The target was a small DUF3606 domain-containing protein from Rhizobiaceae. Its binding site lay on helices and mixed hydrophobic side chains with polar and charged ones.

Target sequence: MSAVNERIEMVYQSAHWQAQGVLIQACEECWSADQIAQAAREWHRTRELLALSKRWREKVRPAGFR

Starting antibody Fv: VH: QVQLQESGPGLVKPSETLSLTCTVSGGPVLSSDNFLGWIRQPPGKGLEWIGSIFSNRITRYNPSLKSRVTISVDTSKNQFSLKMNSMTAADTAVYYCARESYGTDDSSGNPKHKPIDYWGQGTLVTVSS VL: QSALTQPPSVSGAPGQRVAISCTGSSADDGDADPVHWYQQLPRTAPKLLIYGGSNRPSGVPDRFSGSQSGTSASLVITGLQPEDEADYFCQSFELSRFRSVFGTGTKVTVL

Co-folded model of the target and the binder:
């Protein structure tokens, strides 16, 4: 259970770093405003998924055992 | 407790290269949750972001400085560095190294980009003949 | 060259309320980039005061508060104290350009 949640968090961490790399590339290479906006939306989406995965890992711990 | 300390020369001649190092203590120089940056402040003026290096080692620079700035990291020494070429009198400033934190900051999972939570003490760099 | 706009100075007597505006931050599809605030006492490094528009770190007095609506943010100091005389800077990370941007700075004077 906790090992599965850690692997899910690692998957979302990797996805967020990939989205960040795309956004950085779009800014460096001066992609169109629409393309930069799309990369920024993906950056936000993956950040929210990563935050959710961290909250799920916290929720599976018993309250008295942190 | 994380601490940052700048080191380097306080005097640089015009046209020469500034080289500064920031030593990080109390934690690793790179982690997945923070960015490292350089910021400067000319005497009596505001703060200017120079550039940052991210946990995946990609760098971003202020466009007005990009052509002459390099930021690098040395994890074996727990340090990161700034090099700035072609210094002029306009580059006279206090230079700060800094660390930004990134991640969720409340139990609702609201994803907030955390600010610069650690600053070095600053080092004055004067560009003079 | 891009900087967030702040008034150059504000002043107040001890115990009064002062407010500092910060305008020109960015938003992306309704998600405003968070604005952060720093206090810089004379001859010292900036210190984090408010983050994420309105959050106060541990150790910052509750007379400091922040708010943010879209691309505008405000720092409020109530019960102004002599030690609050400092420079105050806002800052945001501009996501659509993947870069950090500081405000122009505000000098707070305690009369």
């Amino acid at each position: 259970m906790s090992a599965v949640n850690e692997r899910i968090e690692m998957v979302y961490q990797s996805a967020h770093w990939q989205a960040q790399g795309v956004l950085i590339q779009a800014c460096e290479e001066c992609w169109s405003a629409d393309q930069i906006a799309q990369a920024a939306r993906e950056w936000h989406r993956t950040r929210e998924l990563l935050a959710l995965s961290k909250r799920w890992r916290e929720k599976v711990r018993p309250a008295g055992f942190r | 407790q994380v601490q940052l300390q700048e080191s380097g020369p306080g005097l640089v001649k015009p046209s020469e290269t500034l080289s500064l190092t920031c030593t990080v203590s109390g934690g690793p120089v790179l982690s997945s949750d923070n960015f490292l940056g350089w910021i400067r402040q000319p005497p009596g003026k505001g703060l200017e972001w120079i550039g940052s290096i991210f946990s995946n080692r990609i760098t971003r620079y202020n466009p007005s400085l990009k052509s002459r700035v390099t930021i690098s990291v040395d994890t074996s020494k727990n340090q990161f560095s700034l090099k700035m070429n072609s210094m002029t009198a306009a580059d006279t400033a206090v230079y700060y190294c800094a660390r930004e934190s990134y991640g969720t900051d409340d139990s609702s999972g609201n994803p907030k980009h955390k600010p610069i939570d650690y600053w070095g003490q600053g080092t004055l760099v004067t560009v003079s003949s | 060259q891009s900087a967030l706009t702040q008034p150059p100075s504000v002043s107040g007597a001890p115990g009064q309320r002062v407010a500092i505006s910060c305008t020109g931050s960015s938003a992306d599809d309704g998600d405003a980039d968070p604005v952060h605030w720093y206090q810089q006492l004379p001859r010292t490094a900036p210190k984090l005061l408010i983050y994420g528009g309105s959050n106060r770190p541990s150790g910052v007095p509750d007379r400091f508060s922040g708010s943010q609506s879209g691309t505008s943010a405000s720092l409020v100091i109530t019960g102004l104290q002599p030690e609050d005389e400092a420079d105050y800077f806002c800052q945001s990370f501009e996501l659509s350009r993947f870069r950090s941007v500081f405000g122009t700075g505000t000098k707070v004077t305690v009369l």

All structures and binding effects here were computed, not measured. Numbering runs sequentially along each chain, not by an antibody scheme. Antibody residues are marked heavy or light; unmarked residues are the target's.

## Variant 1: CDR-H2 and CDR-L3

Heavy I58Y, light S96V and light F98T came together. Heavy Ile58 had packed against Ile24, light Ser96 had grazed Cys27 and Ile36, and light Phe98 had rested on Gln20, Leu23 and Ile24. Put simply, this variant was predicted to stick less tightly than the starting design. No reliable pose emerged, leaving the cause unclear.

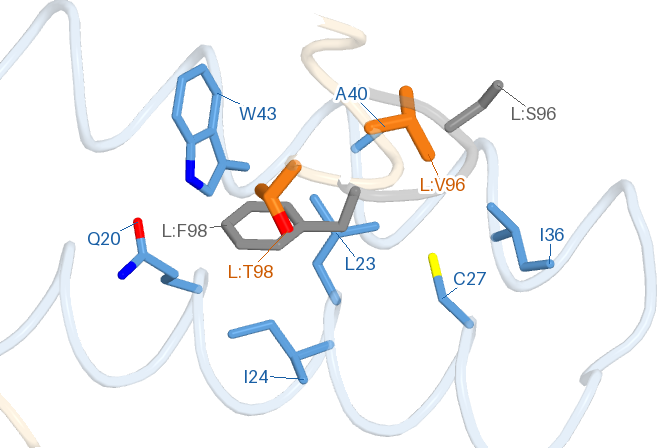
Light F98T and S96V, overlaid on the earlier pose near Leu23, Ile24 and Ile36, with old side chains gray, new ones orange and target residues blue. These views use one predicted model apiece and draw its polar contacts as dashes; the description keeps to bonds found in a majority of the models.

## Variant 2: CDR-H3 and CDR-L3

Heavy D105Y replaced a residue without steady contacts, while light L95V shortened one touching Leu23, Ala40, Trp43 and His44. Swapping these in gave a stronger predicted binder, now the best design so far. Heavy Tyr105 packed against Ala51, Lys54 and Arg55 and hydrogen-bonded to the Ala51 backbone; light Val95 retained Trp43 and His44. The ring's added contact surface plausibly helped, though neither replacement was tested alone.

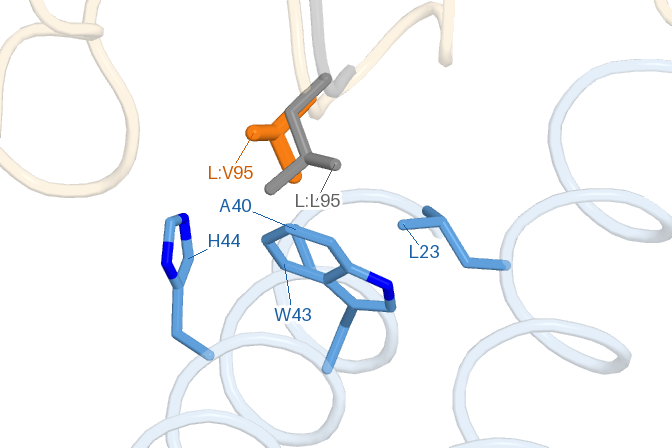
Light L95V beside Leu23, Ala40, Trp43 and His44.

## Variant 3: CDR-H2 and CDR-H3

Heavy F54E, N56I and S107W altered residues that only brushed the target, respectively at Gln20, at Trp17 and Gln20, and at Arg55. The computed verdict was a large loss. Without a dependable pose, no single replacement could be blamed.

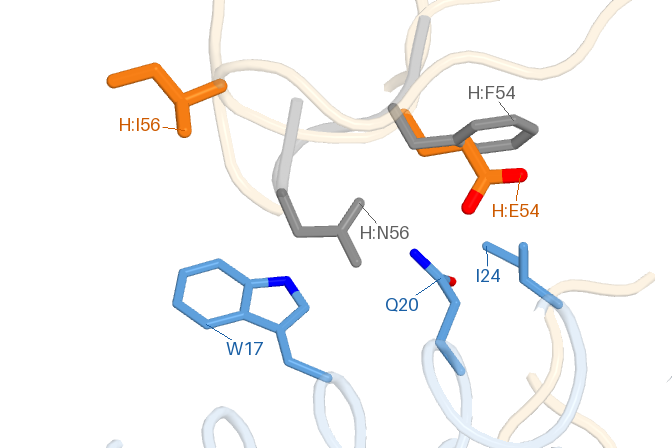
Heavy N56I and F54E, overlaid on the earlier pose near Trp17, Gln20 and Ile24.

## Variant 4: heavy 56

Heavy N56W enlarged the asparagine that skimmed Trp17 and Gln20. Predicted binding worsened sharply. The complex could not be modelled confidently; perhaps the indole ring was too bulky here.

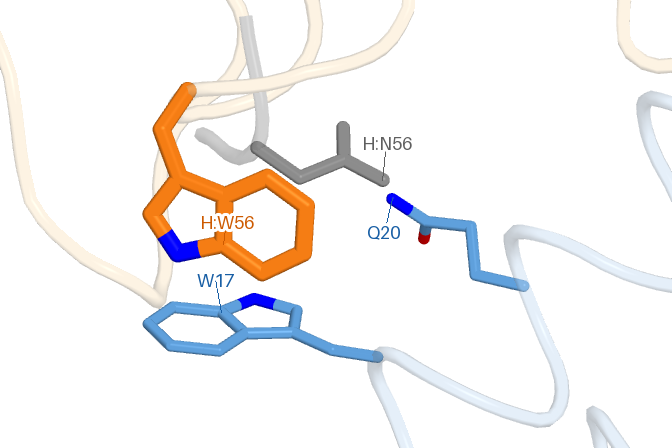
Heavy N56W, overlaid on the earlier pose near Trp17 and Gln20.

## Variant 5: light 98

Light F98I removed the ring lying against Gln20, Leu23, Ile24 and Trp43. In the computational screen, it was predicted to weaken binding greatly. No trustworthy pose resulted, suggesting that hydrophobicity alone could not replace phenylalanine's size and flat shape.

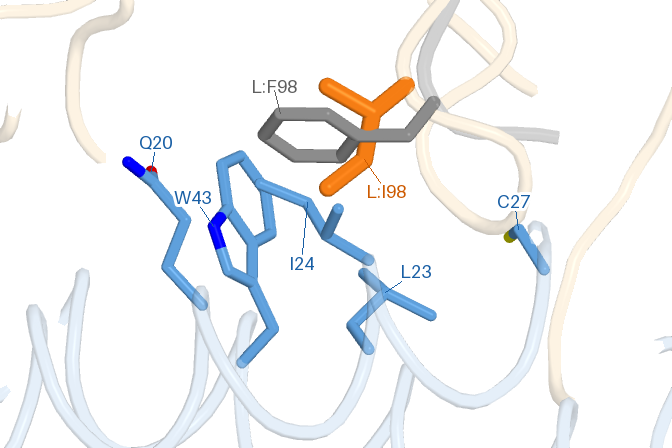
Light F98I, overlaid on the earlier pose near Gln20, Leu23, Ile24 and Trp43.

## Variant 6: CDR-H2, CDR-H3 and CDR-L1

Heavy S55T and Y102R joined light D28N. Heavy Ser55 had hydrogen-bonded to Trp17; heavy Tyr102 had hydrogen-bonded to Gln20 and contacted Trp43 and Arg47; light Asp28 had grazed Ala37, Ala40, Arg41 and His44. The trio was expected to make the antibody grip less tightly. Its pose was uncertain, although an arginine facing Arg47 might have been repelled.

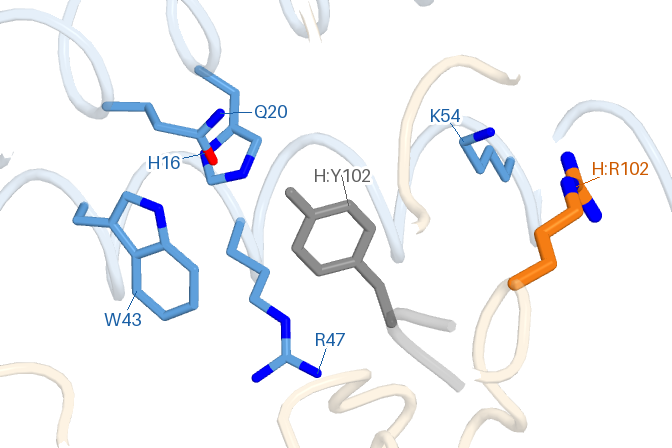
Heavy Y102R, overlaid on the earlier pose near Gln20, Trp43 and Arg47.

## Variant 7: CDR-H2 and CDR-L3

Heavy S55Q and R60N accompanied light F98Y. Heavy Ser55 had bonded to Trp17, heavy Arg60 had touched Ile24 and salt-bridged Glu28, and light Phe98 had covered the Leu23 patch. Swapping these in left a much weaker predicted binder, with no convincing pose. Asparagine could not form that salt bridge, one possible cause among several.

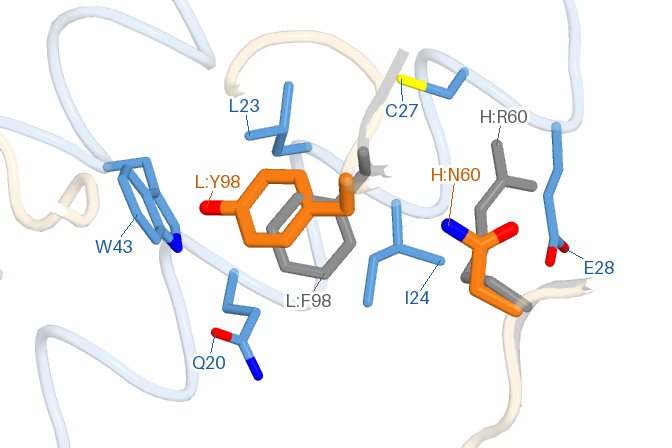
Light F98Y and heavy R60N, overlaid on the earlier pose near Leu23, Ile24 and Glu28.

## Variant 8: heavy 58

Heavy I58K put a long, charged side chain where isoleucine had met Ile24. The computed verdict was a large gain, and this became the best design so far. Heavy Lys58 still packed against Ile24, presumably through its hydrocarbon stem, and heavy Asn56 gained packing with Gln20. The lysine showed no salt bridge, so the contacts hardly explained the gain's size.

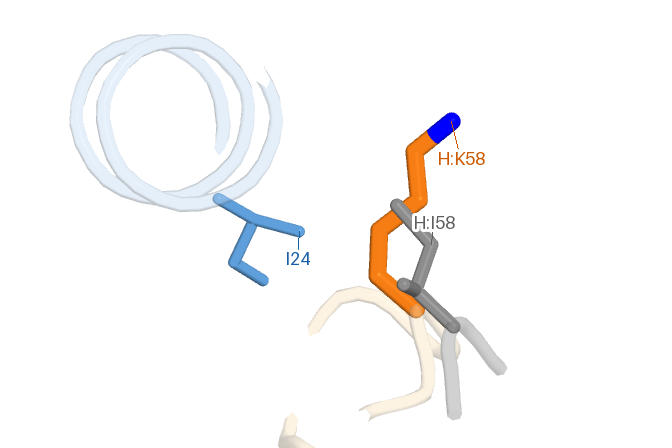
Heavy I58K beside Ile24.

## Variant 9: CDR-H2, CDR-L1 and CDR-L3

Heavy S55D came with light D28N and S96T. Heavy Ser55 had hydrogen-bonded to Trp17 and Gln20, light Asp28 had brushed Ala40, and light Ser96 had skimmed Cys27 and Ile36. Predicted binding improved, and all three were carried forward. Heavy Asp55 kept both bonds, light Asn28 packed against Ala37 and bonded to its backbone, and light Thr96 met Ile36. Those additions may have outweighed two lost hydrogen bonds, from heavy Asn56 to Trp17 and heavy Tyr102 to Gln20.

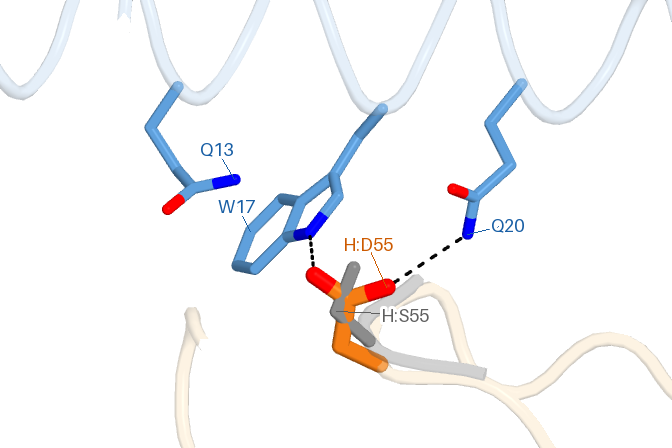
Heavy S55D beside Gln13, Trp17 and Gln20.

## Variant 10: heavy 55 and 56

Heavy D55E and N56L changed two neighbors that each contacted Trp17 and hydrogen-bonded to Gln20. The screen predicted essentially unchanged binding, so the best design so far stayed. Both new residues packed against Trp17, and heavy Glu55 also bonded to it, perhaps offsetting the lost Gln20 bonds.

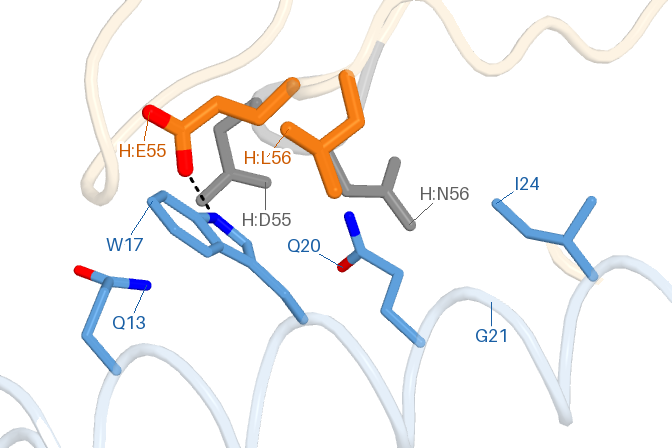
Heavy D55E and N56L beside Trp17 and Gln20.

## Variant 11: heavy 60 and 102

Heavy R60W replaced the arginine touching Ile24 and salt-bridging Glu28; heavy Y102F removed the hydroxyl from the ring against Arg47. Put simply, the pair was predicted to stick far less tightly. No reliable pose formed. Losing the Glu28 pairing was again a suspect, though never isolated.

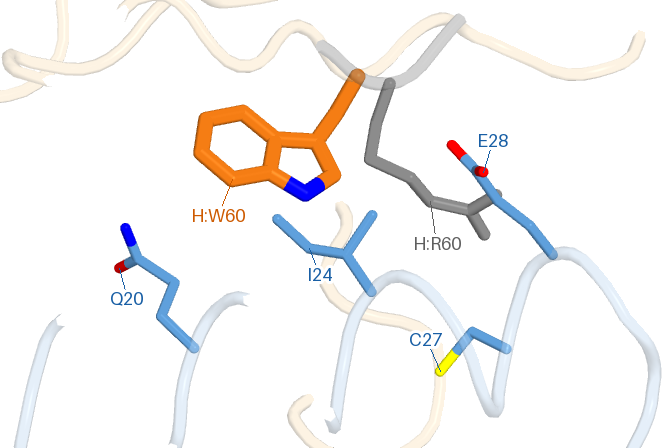
Heavy R60W, overlaid on the earlier pose near Ile24 and Glu28.

## Variant 12: CDR-L1 and CDR-L3

Light N28K, D29E and T96V replaced, respectively, the Ala37 contact, a salt bridge to Arg41 and the Ile36 contact. Swapping them in left about as good a predicted binder, and they were not kept. Light Val96 still met Ile36 and heavy Tyr105 gained Glu48, but light Lys28 and Glu29 made no steady contacts. The CDR-L1 contacts therefore seemed dispensable.

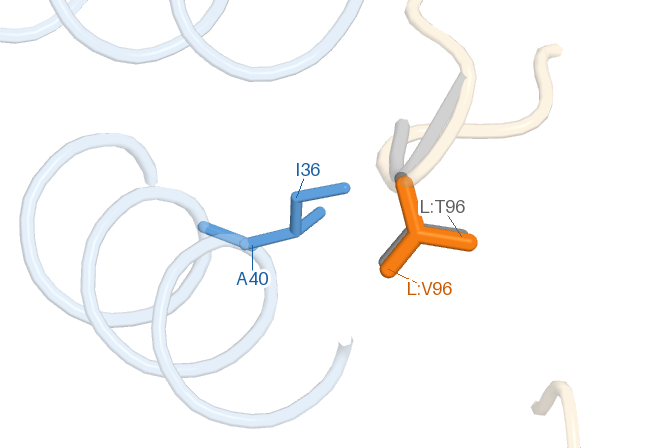
Light T96V beside Ile36 and Ala40.

## Variant 13: heavy 56

Heavy N56T replaced the asparagine that packed against Trp17 and Gln20 and bonded to the latter. The computed verdict was neutral, and the asparagine stayed. Heavy Thr56 kept only Trp17, and heavy Asp55 lost its Gln20 bond. Heavy Tyr102 bonded to Gln20 instead and heavy Lys58 reached Gly21, possibly compensating.

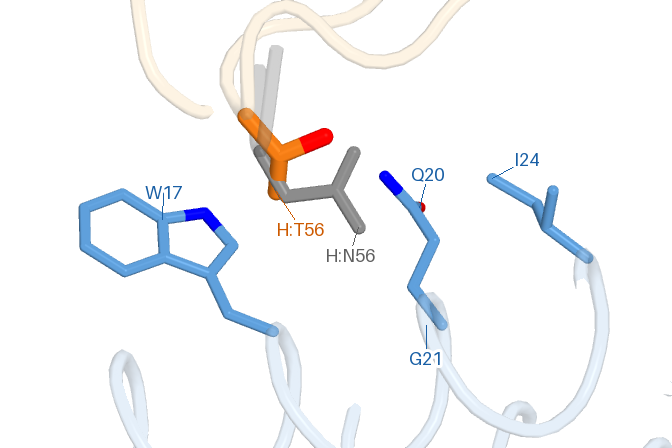
Heavy N56T beside Trp17, Gln20 and Gly21.

## Variant 14: CDR-H3 and CDR-L1

Heavy G109N altered a glycine grazing Arg55, and light D29R reversed the charge paired with Arg41. Predicted binding held, and neither was adopted. Both new residues lacked steady contacts, and light Asn28 left Ala37. New heavy-chain contacts with Gln20, Ile24 and Cys27 may have balanced these losses.

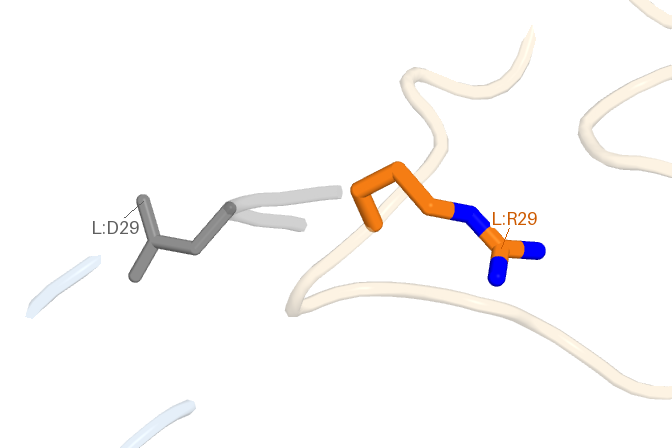
Light D29R, with the old binder overlaid on the new pose and no target residue close enough to draw.

## Variant 15: heavy 54

Heavy F54L replaced a ring that only lightly touched Gln20 and Ile24. The screen predicted much weaker binding. Heavy Leu54 packed against Ile24, but heavy Asn56 lost Gln20 and heavy Arg60 lost its packing against Glu28. The phenylalanine had probably helped position its neighbors in the loop.

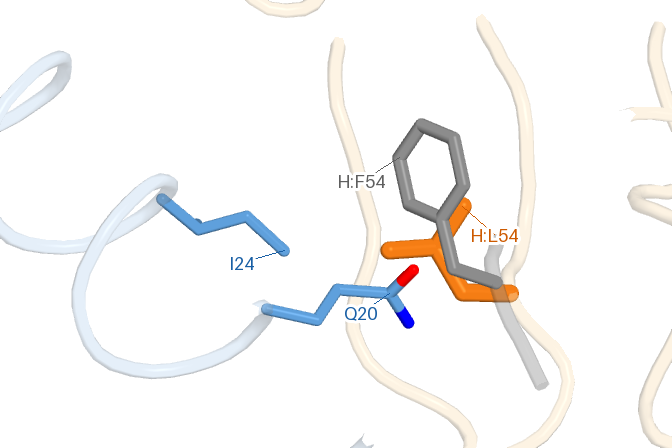
Heavy F54L beside Gln20 and Ile24.

## Variant 16: CDR-H1 and CDR-H3

Heavy S32N replaced a serine hydrogen-bonded to Gln13 and Lys54, and heavy Y102E replaced the ring against Arg47. The variant was expected to stick about as before and was set aside. Heavy Asn32 kept only Gln13, heavy Glu102 merely brushed Arg47, and light Asn28 left Ala37. Gains elsewhere, including a salt bridge from heavy Asp33 to Arg47, perhaps compensated.

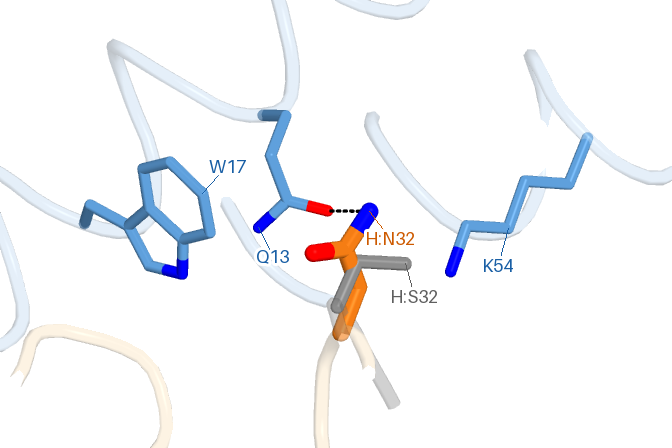
Heavy S32N beside Gln13, Trp17 and Lys54.

## Variant 17: CDR-H3 and CDR-L3

Heavy Y102K replaced the Arg47 contact, while light V95G removed the side chain against Ala40, Trp43 and His44. Swapping these in left a far weaker predicted binder with no dependable pose. Repulsion from Arg47, lost hydrophobic packing or both could have been responsible.

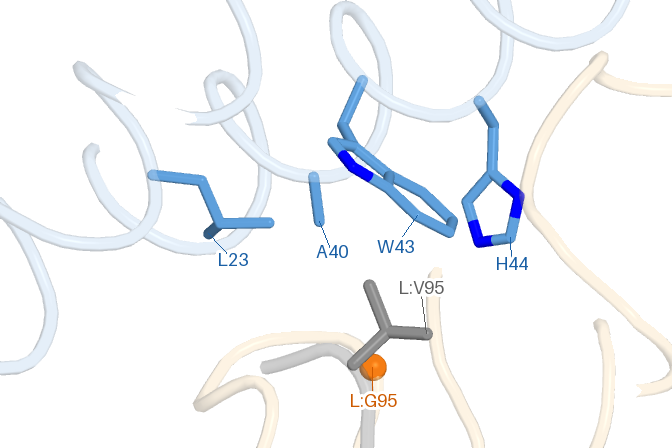
Light V95G, overlaid on the earlier pose near Ala40, Trp43 and His44.

## What the predictions favored

Variant 9 was the best overall, with a confidently modelled interface and far stronger predicted binding than the start. It carried heavy S55D, I58K and D105Y, and light D28N, L95V and S96T.

Final design: VH: QVQLQESGPGLVKPSETLSLTCTVSGGPVLSSDNFLGWIRQPPGKGLEWIGSIFDNRKTRYNPSLKSRVTISVDTSKNQFSLKMNSMTAADTAVYYCARESYGTYDSSGNPKHKPIDYWGQGTLVTVSS VL: QSALTQPPSVSGAPGQRVAISCTGSSANDGDADPVHWYQQLPRTAPKLLIYGGSNRPSGVPDRFSGSQSGTSASLVITGLQPEDEADYFCQSFEVTRFRSVFGTGTKVTVL

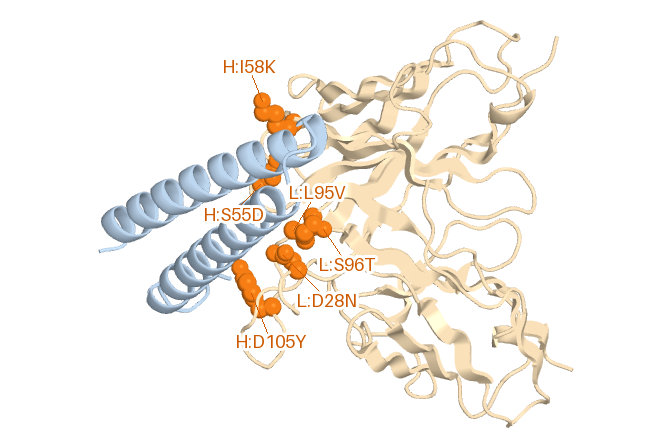
The final complex, with the target pale blue, the binder pale orange and changed side chains as orange spheres.

Single replacements gave the clearest lessons. The predictions favored phenylalanine at light 98 against Leu23, Ile24 and Trp43, phenylalanine at heavy 54, and lysine at heavy 58 against Ile24. Heavy 56, beside Trp17, accepted modest side chains but not tryptophan.

Combined replacements suggested, less firmly, keeping arginine at heavy 60 for Glu28, a hydrogen-bond acceptor at heavy 55 for Trp17, tyrosine at heavy 105 against Ala51, and small packing side chains at light 95 and 96 against Trp43 and Ile36. Light 28 and 29 appeared forgiving. The predictions argued against trading either phenylalanine for an aliphatic residue and, more tentatively, against glycine at light 95 or positive charge at heavy 102 facing Arg47.